Designing a minibinder for a Bacillaceae DUF6884 protein

The target is a DUF6884 domain-containing protein from Bacillaceae, possibly one domain of it: MKTLCIIPCGKKKIWDINPSAGAVQAQHAYVGDLHKKSQAYADVFCSDYRILSAKHGFLGKDDILYENYDVSFNHQKKYQISRERLKDQVKQEGLAEFDSIIALTGRKYIPVIYSVFPETADIQYPLYNQKGIGYILQALAKAVQEEKPLSWSGIL

The starting binder: GESLSHEEFLELGRELLAEEDEDEFFSLLLSMDDDDFFDEDEAFGELIEAFIRLVREKRRRRQ

Computed backbone of the complex, before any changes:
């Protein structure tokens, strides 16, 4: 059984703390607690992961990033990845060929992920009902510490 | 600043969904910071659920 984990970037990037870092792999570019705990979860429980970036779309762990290019609510949408480009990545990288997909992203990305995967994909949203960032971080850390994956029995 | 307030964001989102403008709604969601959680915000949750229902409805229309 092969499981894909989709994890968030988080706010903090390597260039925020080391402006001279230059080019880095995506797995090293995001340094905030949410990202690190999500990556740790994926390393324990998933076959592979992708980082979901508003600018780049689905980043693989070895993808090279040169600077902080992520867009935010207050940045221009012309630098955002399009819905169609995300769908192309899902097809080109075979992301729907995993037996299940575990989305560890925040609520804003649930409709993004839902709409760009085929309707036959088995996508789980185990963090959907958590009531804040503190509970999310605790749930991720506890799952890794106890070696017990988060469960999902809800329906979107 | 020139950014949308929380209430302006929700109102725009509702308008885009009423127009069935999936691509602009998608772009609006991507404009949010990754750590920007509206955890207690039922209005945001309802907006997310409304988009998912729209996607489901459009998929059924293609059958």
């Amino acid at each position: 059984m092969k499981t894909l984990c989709i994890i968030p970037c988080g706010k903090k990037k390597i260039w925020d703390i080391n402006p001279s870092a230059g080019a880095v792999q995506a797995q090293h570019a995001y340094v905030g607690d949410l990202h690190k705990k999500s990556q740790a979860y994926a390393d324990v429980f998933c076959s592979d992961y992708r980082i979901l970036s508003a600018k780049h779309g689905f980043l693989g762990k070895d993808d090279i990033l040169y600077e902080n290019y992520d867009v935010s609510f207050n940045h221009q949408k012309k630098y955002q990845i399009s819905r169609e480009r995300l769908k192309d990545q899902v097809k080109q990288e075979g992301l729907a060929e995993f037996d299940s997909i575990i989305a560890l992203t925040g609520r804003k990305y649930i409709p993004v992920i839902y709409s760009v995967f085929p309707e036959t994909a088995d996508i789980q949203y185990p963090l959907y009902n958590q009531k804040g960032i503190g509970y999310i971080l605790q749930a991720l850390a506890k799952a890794v510490q106890e070696e017990k994956p988060l469960s999902w029995s809800g329906i979107l | 600043g020139e950014s949308l307030s929380h209430e302006e964001f929700l109102e725009l989102g509702r308008e885009l969904l009423a127009e069935e403008d999936e691509d602009e709604f998608f772009s609006l969601l991507l404009s949010m910071d990754d750590d920007d959680f509206f955890d207690e915000d039922e209005a945001f949750g309802e907006l997310i659920e409304a988009f998912i229902r729209l996607v489901r409805e459009k998929r059924r229309r293609r059958q």

Nothing here was measured; all structures and outcomes are computed predictions.

Problem: The binder's Phe44 rests against the target's Arg107 and Lys108. Classify predicted binding after swapping Phe44 to Tyr as increased, decreased or unchanged.

Solution: Decreased, so the starting binder remains the best design so far. Tyrosine adds only a hydroxyl and touches the same two residues, leaving the loss unexplained.

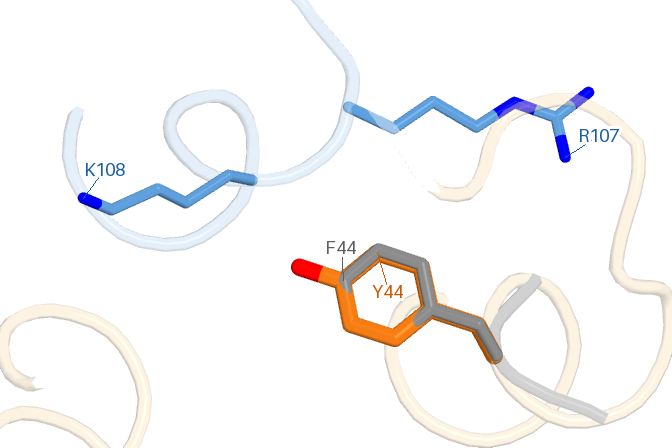
Phe44 to Tyr beside the target's Arg107 and Lys108, with the old side chain gray, the new one orange and target residues blue. These views use one predicted model apiece and draw its polar contacts as dashes; the description keeps to bonds found in a majority of the models.

Problem: The binder's Met32 touches the target's Lys108 and forms a backbone hydrogen bond with it, while Ile52 meets the target's Pro111, Tyr114 and Leu156. Rate Met32 to Tyr with Ile52 to Thr: predicted to help, hurt or be neutral?

Solution: They hurt, and are dropped. Tyr32 retains just the backbone bond, and Thr52 reaches only Tyr114. Smaller, polar threonine probably covers this hydrophobic patch poorly, though either swap could be responsible.

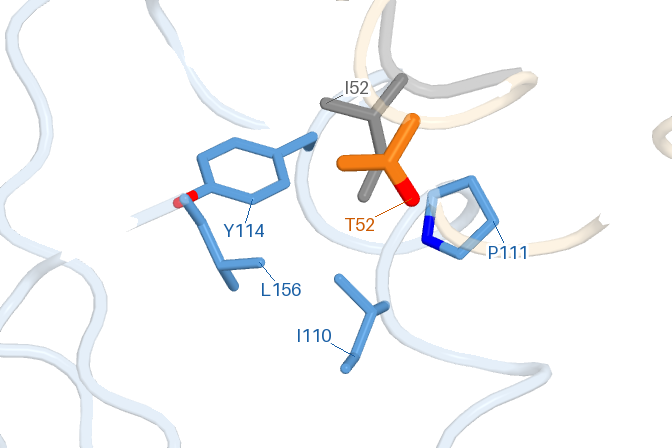
Ile52 to Thr with the target's Pro111, Tyr114 and Leu156.

Problem: The binder's Phe26 nestles among the target's Ser82, Arg83, Leu86, Val112 and Val116, and Ser27 hydrogen bonds to the target's Gln80. Is a variant with Phe26 to Asp and Ser27 to Gln predicted to bind worse than the best design so far?

Solution: Yes, far worse, and no reliable binding position emerges. Burying a charge among leucine and valines is a likely cause, although the swaps are not separated.

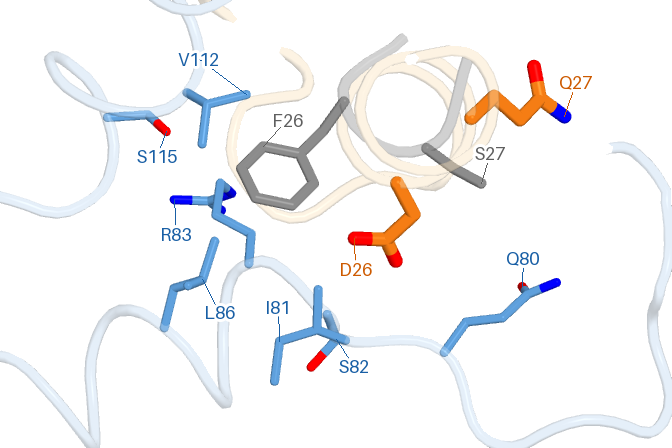
Phe26 to Asp and Ser27 to Gln near the target's Gln80, Arg83, Leu86 and Val112.

Problem: The binder's Phe51 lies against the target's Pro111 and Ser115. Its Arg56 touches and hydrogen bonds to the target's Tyr114 and Leu156. Are Phe51 to Pro and Arg56 to Gly worth making?

Solution: Probably not; binding is predicted to fall sharply, and the binder cannot be placed with confidence. Proline and glycine both tend to destabilize helices, so the pair may disrupt the fourth helix as well as remove its contacts.

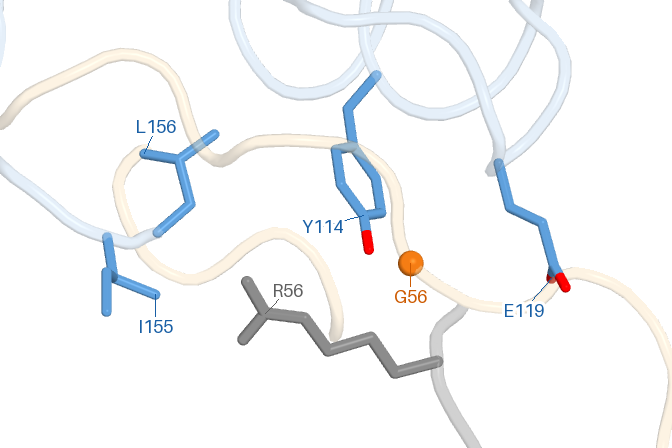
Arg56 to Gly, overlaid on the earlier pose, with the target's Tyr114 and Leu156.

Problem: The binder's Glu22 forms a salt bridge with the target's Arg83. Does swapping Glu22 to Lys increase predicted binding, decrease it or leave it unchanged?

Solution: It decreases greatly. Lys22 still touches Arg83, but repulsion between positive charges presumably replaces the attraction. The binder's Phe26, Leu30 and Ile52 also lose some packing.

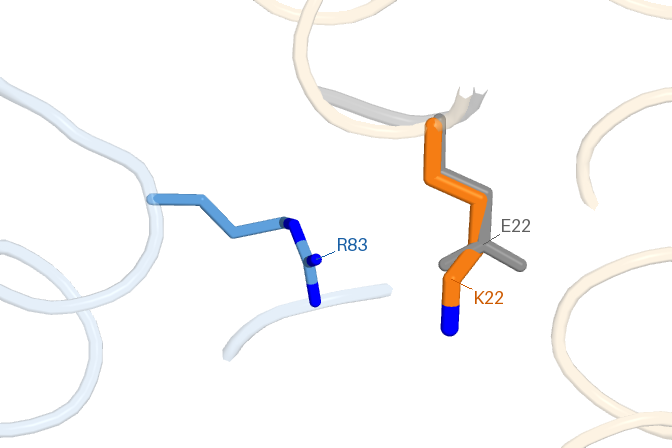
Glu22 to Lys beside the target's Arg83.

Problem: The binder's Ser31 touches the target's Phe73, and Ile52 sits against the target's Pro111, Tyr114 and Leu156. Rate the expected effect of Ser31 to Pro with Ile52 to Leu: helpful, harmful or neutral?

Solution: Very harmful, leaving no dependable model of the complex. Leucine preserves the hydrophobic character, so proline distorting the end of the second helix seems likelier to blame, but neither swap is tested alone.

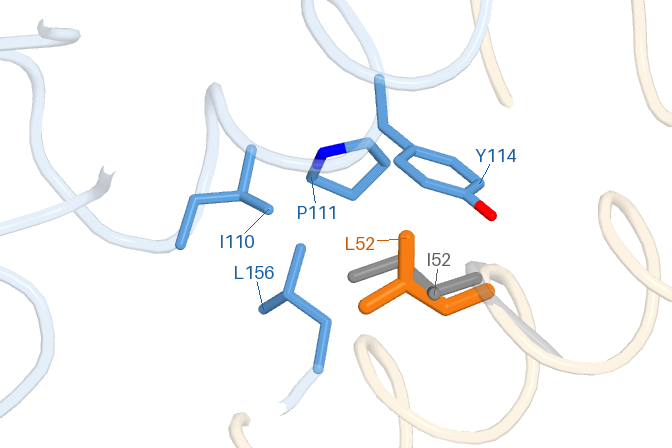
Ile52 to Leu with the target's Pro111, Tyr114 and Leu156.

Problem: The binder's Leu29 meets the target's Pro111 and Val112, Glu49 hydrogen bonds to the target's Tyr128, and Phe51 touches the target's Pro111 and Ser115. Do Leu29 to Phe, Glu49 to Pro and Phe51 to Trp together give worse predicted binding than the best design so far?

Solution: Yes, much worse. Phe29 trades Val112 for the target's Lys108, Pro49 holds no lasting contact, and Trp51 keeps only Pro111. A proline within the helix and two bulkier side chains could each disturb the fit.

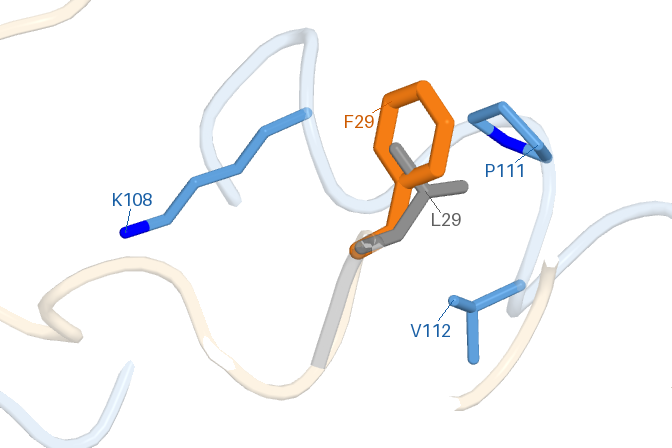
Leu29 to Phe with the target's Lys108, Pro111 and Val112.

Problem: The binder's Asp33, in a loop, only grazes the target's Lys11, Ser72, Phe73 and Lys108. Its Arg56 hydrogen bonds to the target's Tyr114 and Leu156. Are Asp33 to Pro and Arg56 to Lys worthwhile?

Solution: Probably, yes. A gain in binding is predicted, and this becomes the best design so far. Pro33 makes a backbone hydrogen bond with Lys108, while Lys56 keeps the packing against Tyr114 and the bond to Leu156's backbone. Proline may stiffen the loop in a useful shape, though the credit cannot be divided.

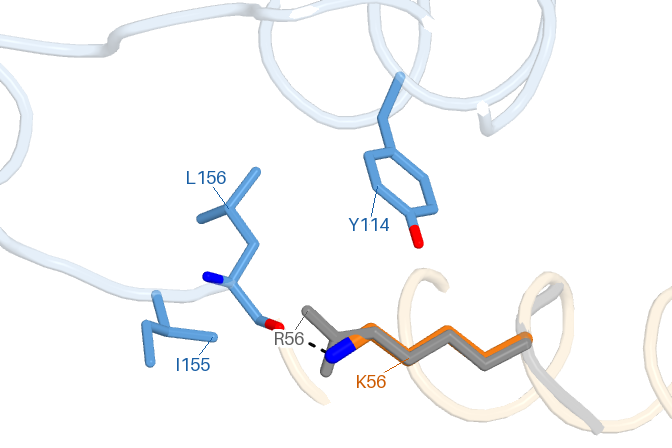
Arg56 to Lys with the target's Tyr114 and Leu156.

Problem: The binder's Phe26 contacts the target's Arg83, Leu86, Val112 and Val116, and Leu30 contacts the target's Ala54, Gln80, Ile81 and Tyr109. Classify predicted binding with Phe26 to Tyr and Leu30 to Phe: increased, decreased or unchanged.

Solution: Decreased, by a wide margin. Tyr26 hydrogen bonds to the target's backbone at Ile81 and Arg83 but loses Val116, and Phe30 exchanges Ile81 for Val112. The binder's Ser27 loses its backbone bond to Gln80. Despite the new bonds, the larger side chains may crowd this site.

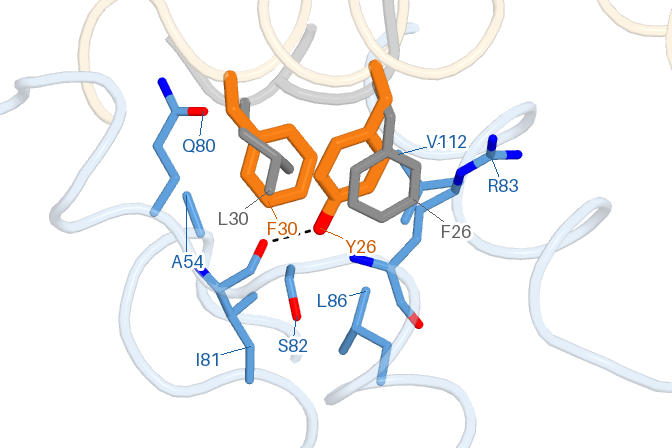
Phe26 to Tyr and Leu30 to Phe among the target's Ala54, Gln80, Ile81, Arg83, Leu86 and Val112.

Problem: With Pro33 and Lys56 in place, the binder's Glu22 still pairs with the target's Arg83. Is swapping Glu22 to Lys now predicted to help, hurt or be neutral?

Solution: It hurts, though less severely than before. Lys22 again puts positive charge near Arg83, suggesting that this position needs the opposite charge in either background.

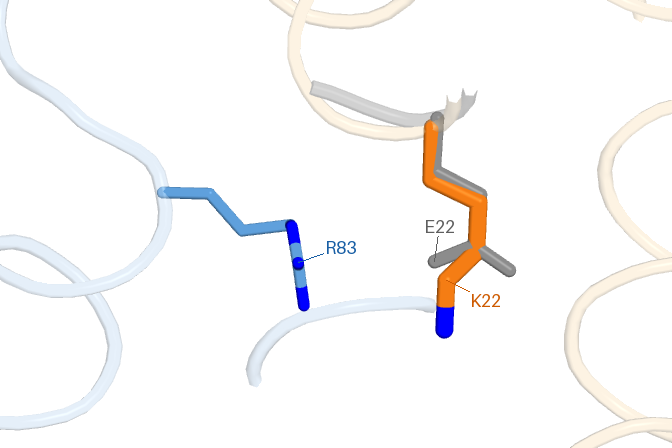
Glu22 to Lys near the target's Arg83.

Problem: The binder's Asp34 now only brushes the target's Gly10, Lys11, Lys108 and Tyr109. Its Arg59 hydrogen bonds to the target's backbone at Tyr114 and Phe117 and touches the target's Glu119, to which the binder's Gln63 hydrogen bonds. Is a variant with Asp34 to Thr, Arg59 to Asn and Gln63 to Asn expected to bind worse than the best design so far?

Solution: Yes, far worse. Thr34 rests on Tyr109, Asn59 bonds to Glu119 instead of the backbone, and Asn63 has no stable partner. Losing arginine's reach and charge may matter, but the three swaps are not separated.

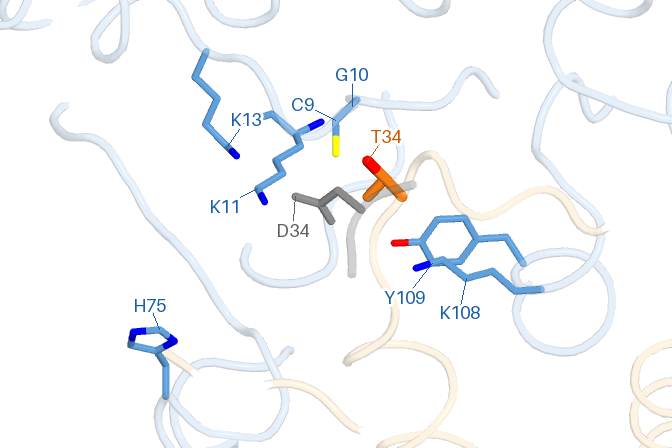
Asp34 to Thr near the target's Gly10, Lys11, Lys108 and Tyr109.

Problem: The binder's Glu22 pairs with the target's Arg83, Pro33 has a backbone bond to the target's Lys108, and Lys56 touches the target's Tyr114 and bonds to its Leu156. Are Glu22 to Leu, Pro33 to Ala and Lys56 to Phe worth it?

Solution: Probably not; predicted binding drops steeply. Leu22 hardly reaches Arg83, Ala33 shifts to the target's Tyr109, and Phe56 lies against Tyr114 and Leu156 without a hydrogen bond. The missing salt bridge plausibly contributes, given the other results at position 22.

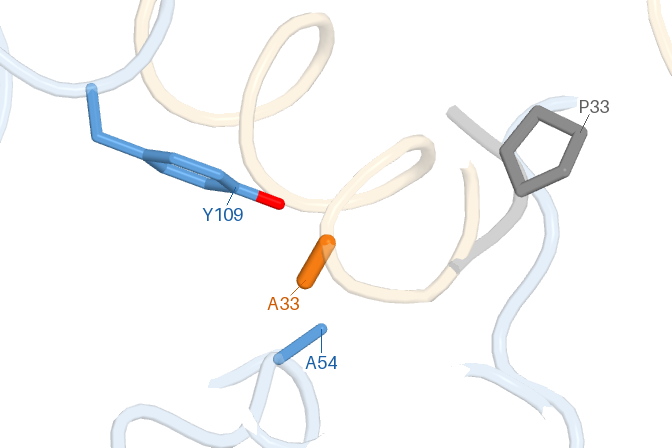
Pro33 to Ala near the target's Ala54 and Tyr109, with the old binder overlaid on the new pose.

Problem: The binder's Phe37 touches the target's Leu34, Thr105, Gly106 and Ile136, Asp39 touches the target's Lys131, and Phe44 touches the target's Arg107 and Lys108. With Phe37 to Thr, Asp39 to Trp and Phe44 to Tyr, is predicted binding increased, decreased or unchanged?

Solution: Increased, and all three are carried forward. Thr37 and Tyr44 make no persistent contact, but Trp39 settles against Gly106 and Ile136 and forms a backbone bond with Arg107. The binder's Asp34 gains a hydrogen bond to the target's Tyr109. Tryptophan may take over Phe37's hydrophobic role, though no swap is isolated here, and Tyr44 alone was unfavorable earlier.

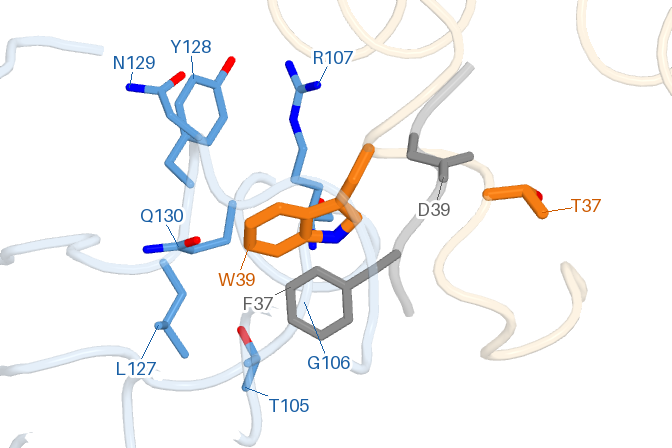
Asp39 to Trp and Phe37 to Thr near the target's Thr105, Gly106 and Arg107, with the old binder overlaid on the new pose.

Problem: The binder's Phe26 sits among the target's Arg83, Leu86, Val112 and Val116, Met32 has a backbone bond to the target's Lys108, and Gly45 skims the target's Arg107. Rate Phe26 to Met, Met32 to Tyr and Gly45 to Ile together: predicted to help, hurt or be neutral?

Solution: They hurt. Tyr32 keeps the bond and Ile45 leans on Arg107, but Met26 loses Val116, and the binder's Asp34 lets go of the target's Tyr109. Flexible methionine may fit less snugly than phenylalanine, although any of the swaps could contribute.

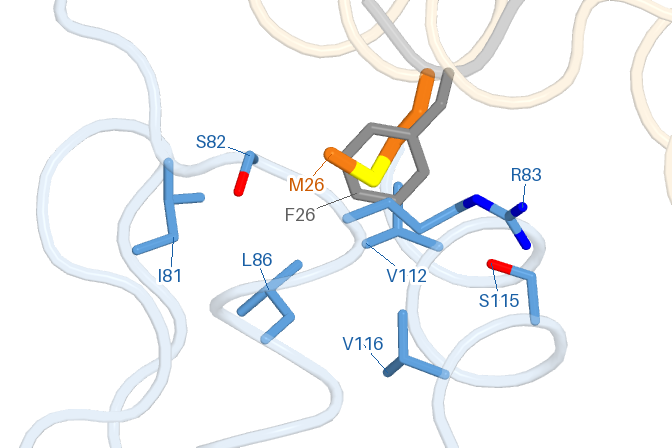
Phe26 to Met with the target's Arg83, Leu86, Val112 and Val116.

Problem: The binder's Arg59 bonds to the target's backbone at Tyr114 and Phe117, beside the target's Glu119. Does swapping Arg59 to Ile give worse predicted binding than the best design so far?

Solution: Yes, much worse. Ile59 touches Tyr114 and Glu119, but its side chain cannot hydrogen bond. Since Asn59 also lost the backbone bonds, a long, positively charged donor seems to suit this spot.

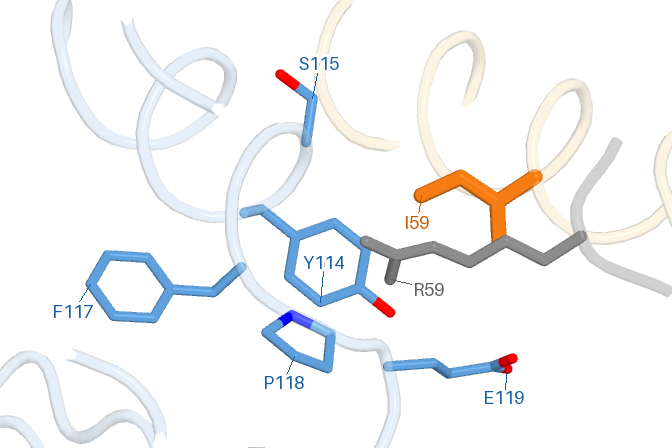
Arg59 to Ile with the target's Tyr114, Phe117 and Glu119.

Problem: The binder's Asp34 forms a salt bridge with the target's Lys108 and hydrogen bonds to its Tyr109. The binder's Glu49 hydrogen bonds to the target's Tyr128. Are Asp34 to Phe and Glu49 to Phe worth trying?

Solution: Probably not; a large fall in binding is predicted. Phe34 scarcely meets Lys108, and Phe49 merely rests against Tyr128. The rings apparently cannot compensate for the lost polar bonds, though each swap's share is unknown.

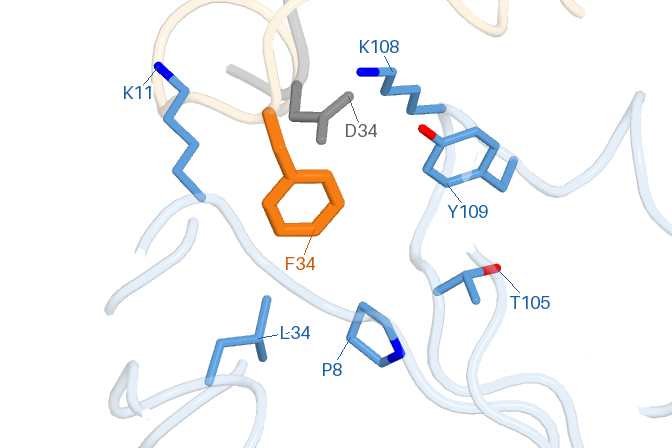
Asp34 to Phe near the target's Lys108 and Tyr109.

Problem: The binder's Val55 fits against the target's Tyr114 and Ser115. Classify predicted binding after swapping Val55 to Ala: increased, decreased or unchanged.

Solution: Decreased. Ala55 reaches only Tyr114, and the binder's Lys56 loses contact with that ring. Alanine is probably too small to fill the space.

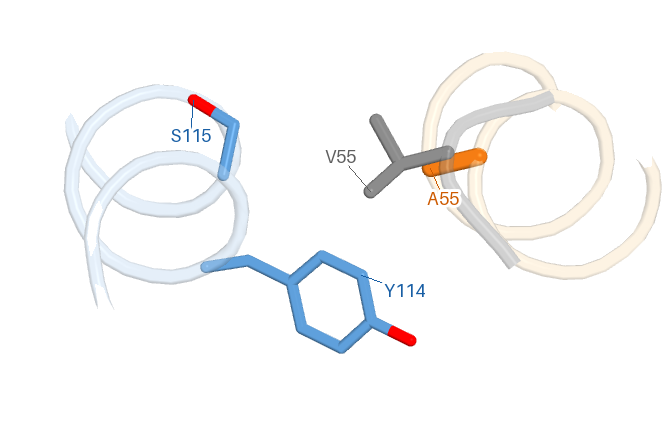
Val55 to Ala with the target's Tyr114 and Ser115.

Problem: The binder's Phe38 lies against the target's Lys108. Rate the expected effect of swapping Phe38 to Tyr: helpful, harmful or neutral?

Solution: Harmful. Tyr38 leaves Lys108 and only brushes the target's Arg107. The added hydroxyl may pull the ring away from lysine's hydrocarbon stem.

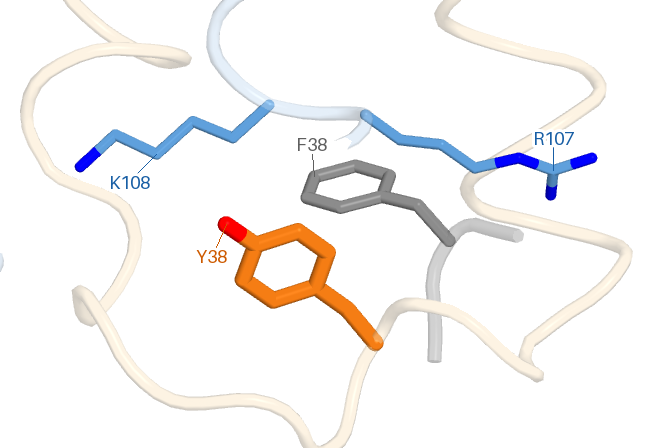
Phe38 to Tyr with the target's Arg107 and Lys108.

Problem: The binder's Leu29 touches the target's Pro111. Is the Leu29 to Val variant predicted to bind worse than the best design so far?

Solution: No, it binds better in the model, and the swap is kept. Val29 touches the target's Lys108, while the binder's Phe25 takes up Pro111 and Leu30 gains the target's Val112. The smaller side chain may let its neighbors settle closer, outweighing the loss of a bond between the binder's Glu49 and the target's Tyr128.

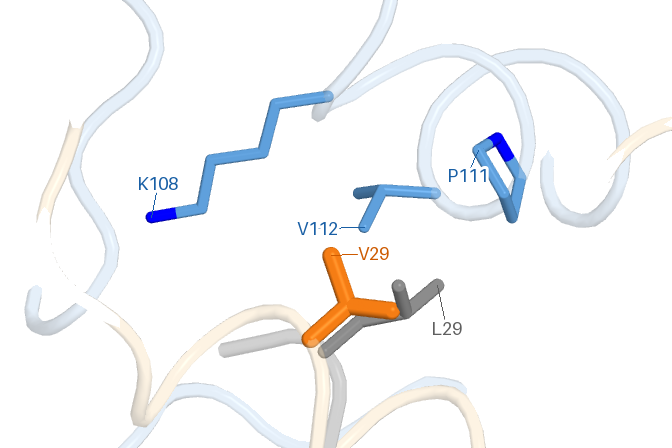
Leu29 to Val with the target's Lys108, Pro111 and Val112.

That variant is the best overall, predicted to bind far better than the start, with a confidently modelled interface. It carries Leu29 to Val, Asp33 to Pro, Phe37 to Thr, Asp39 to Trp, Phe44 to Tyr and Arg56 to Lys.

Its sequence: GESLSHEEFLELGRELLAEEDEDEFFSLVLSMPDDDTFWEDEAYGELIEAFIRLVKEKRRRRQ

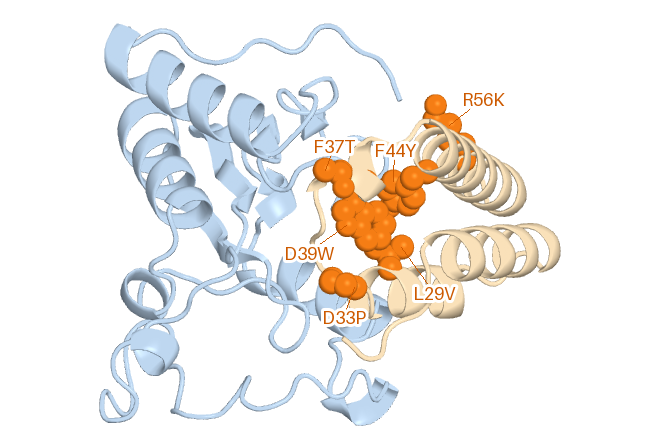
The final complex, with the target pale blue, the binder pale orange and the changed side chains as orange spheres.

The predictions favor hydrophobic side chains of well-matched size along two binder helices. On one, Phe26 and Leu30 cover the target's surface around Leu86, Tyr109 and Val112, with valine preferred to leucine at 29. On the other, Ile48, Phe51, Ile52 and Val55 cover the target's Pro111, Tyr114 and Ser115. Between the helices, phenylalanine is preferred to tyrosine at 38, while Pro33, Thr37, Trp39 and Tyr44 are supported only in combinations. In the final model, Trp39 and Tyr44 both touch the target's Lys108.

Around this core, the predictions favor complementary charges and hydrogen bonds: the binder's Glu22 and Asp23 facing the target's Arg83, Glu24 facing Lys77, Ser27 facing Gln80, Asp34 facing Lys108 and Tyr109, Lys56 reaching Leu156, and Arg59 reaching Phe117's backbone. Among these, single swaps support only Glu22 and Arg59. The predictions disfavor positive charge at binder position 22, isoleucine at 59 and alanine at 55, and, on the weaker evidence of combined swaps, replacing Phe26 or Asp34 or putting proline inside a helix.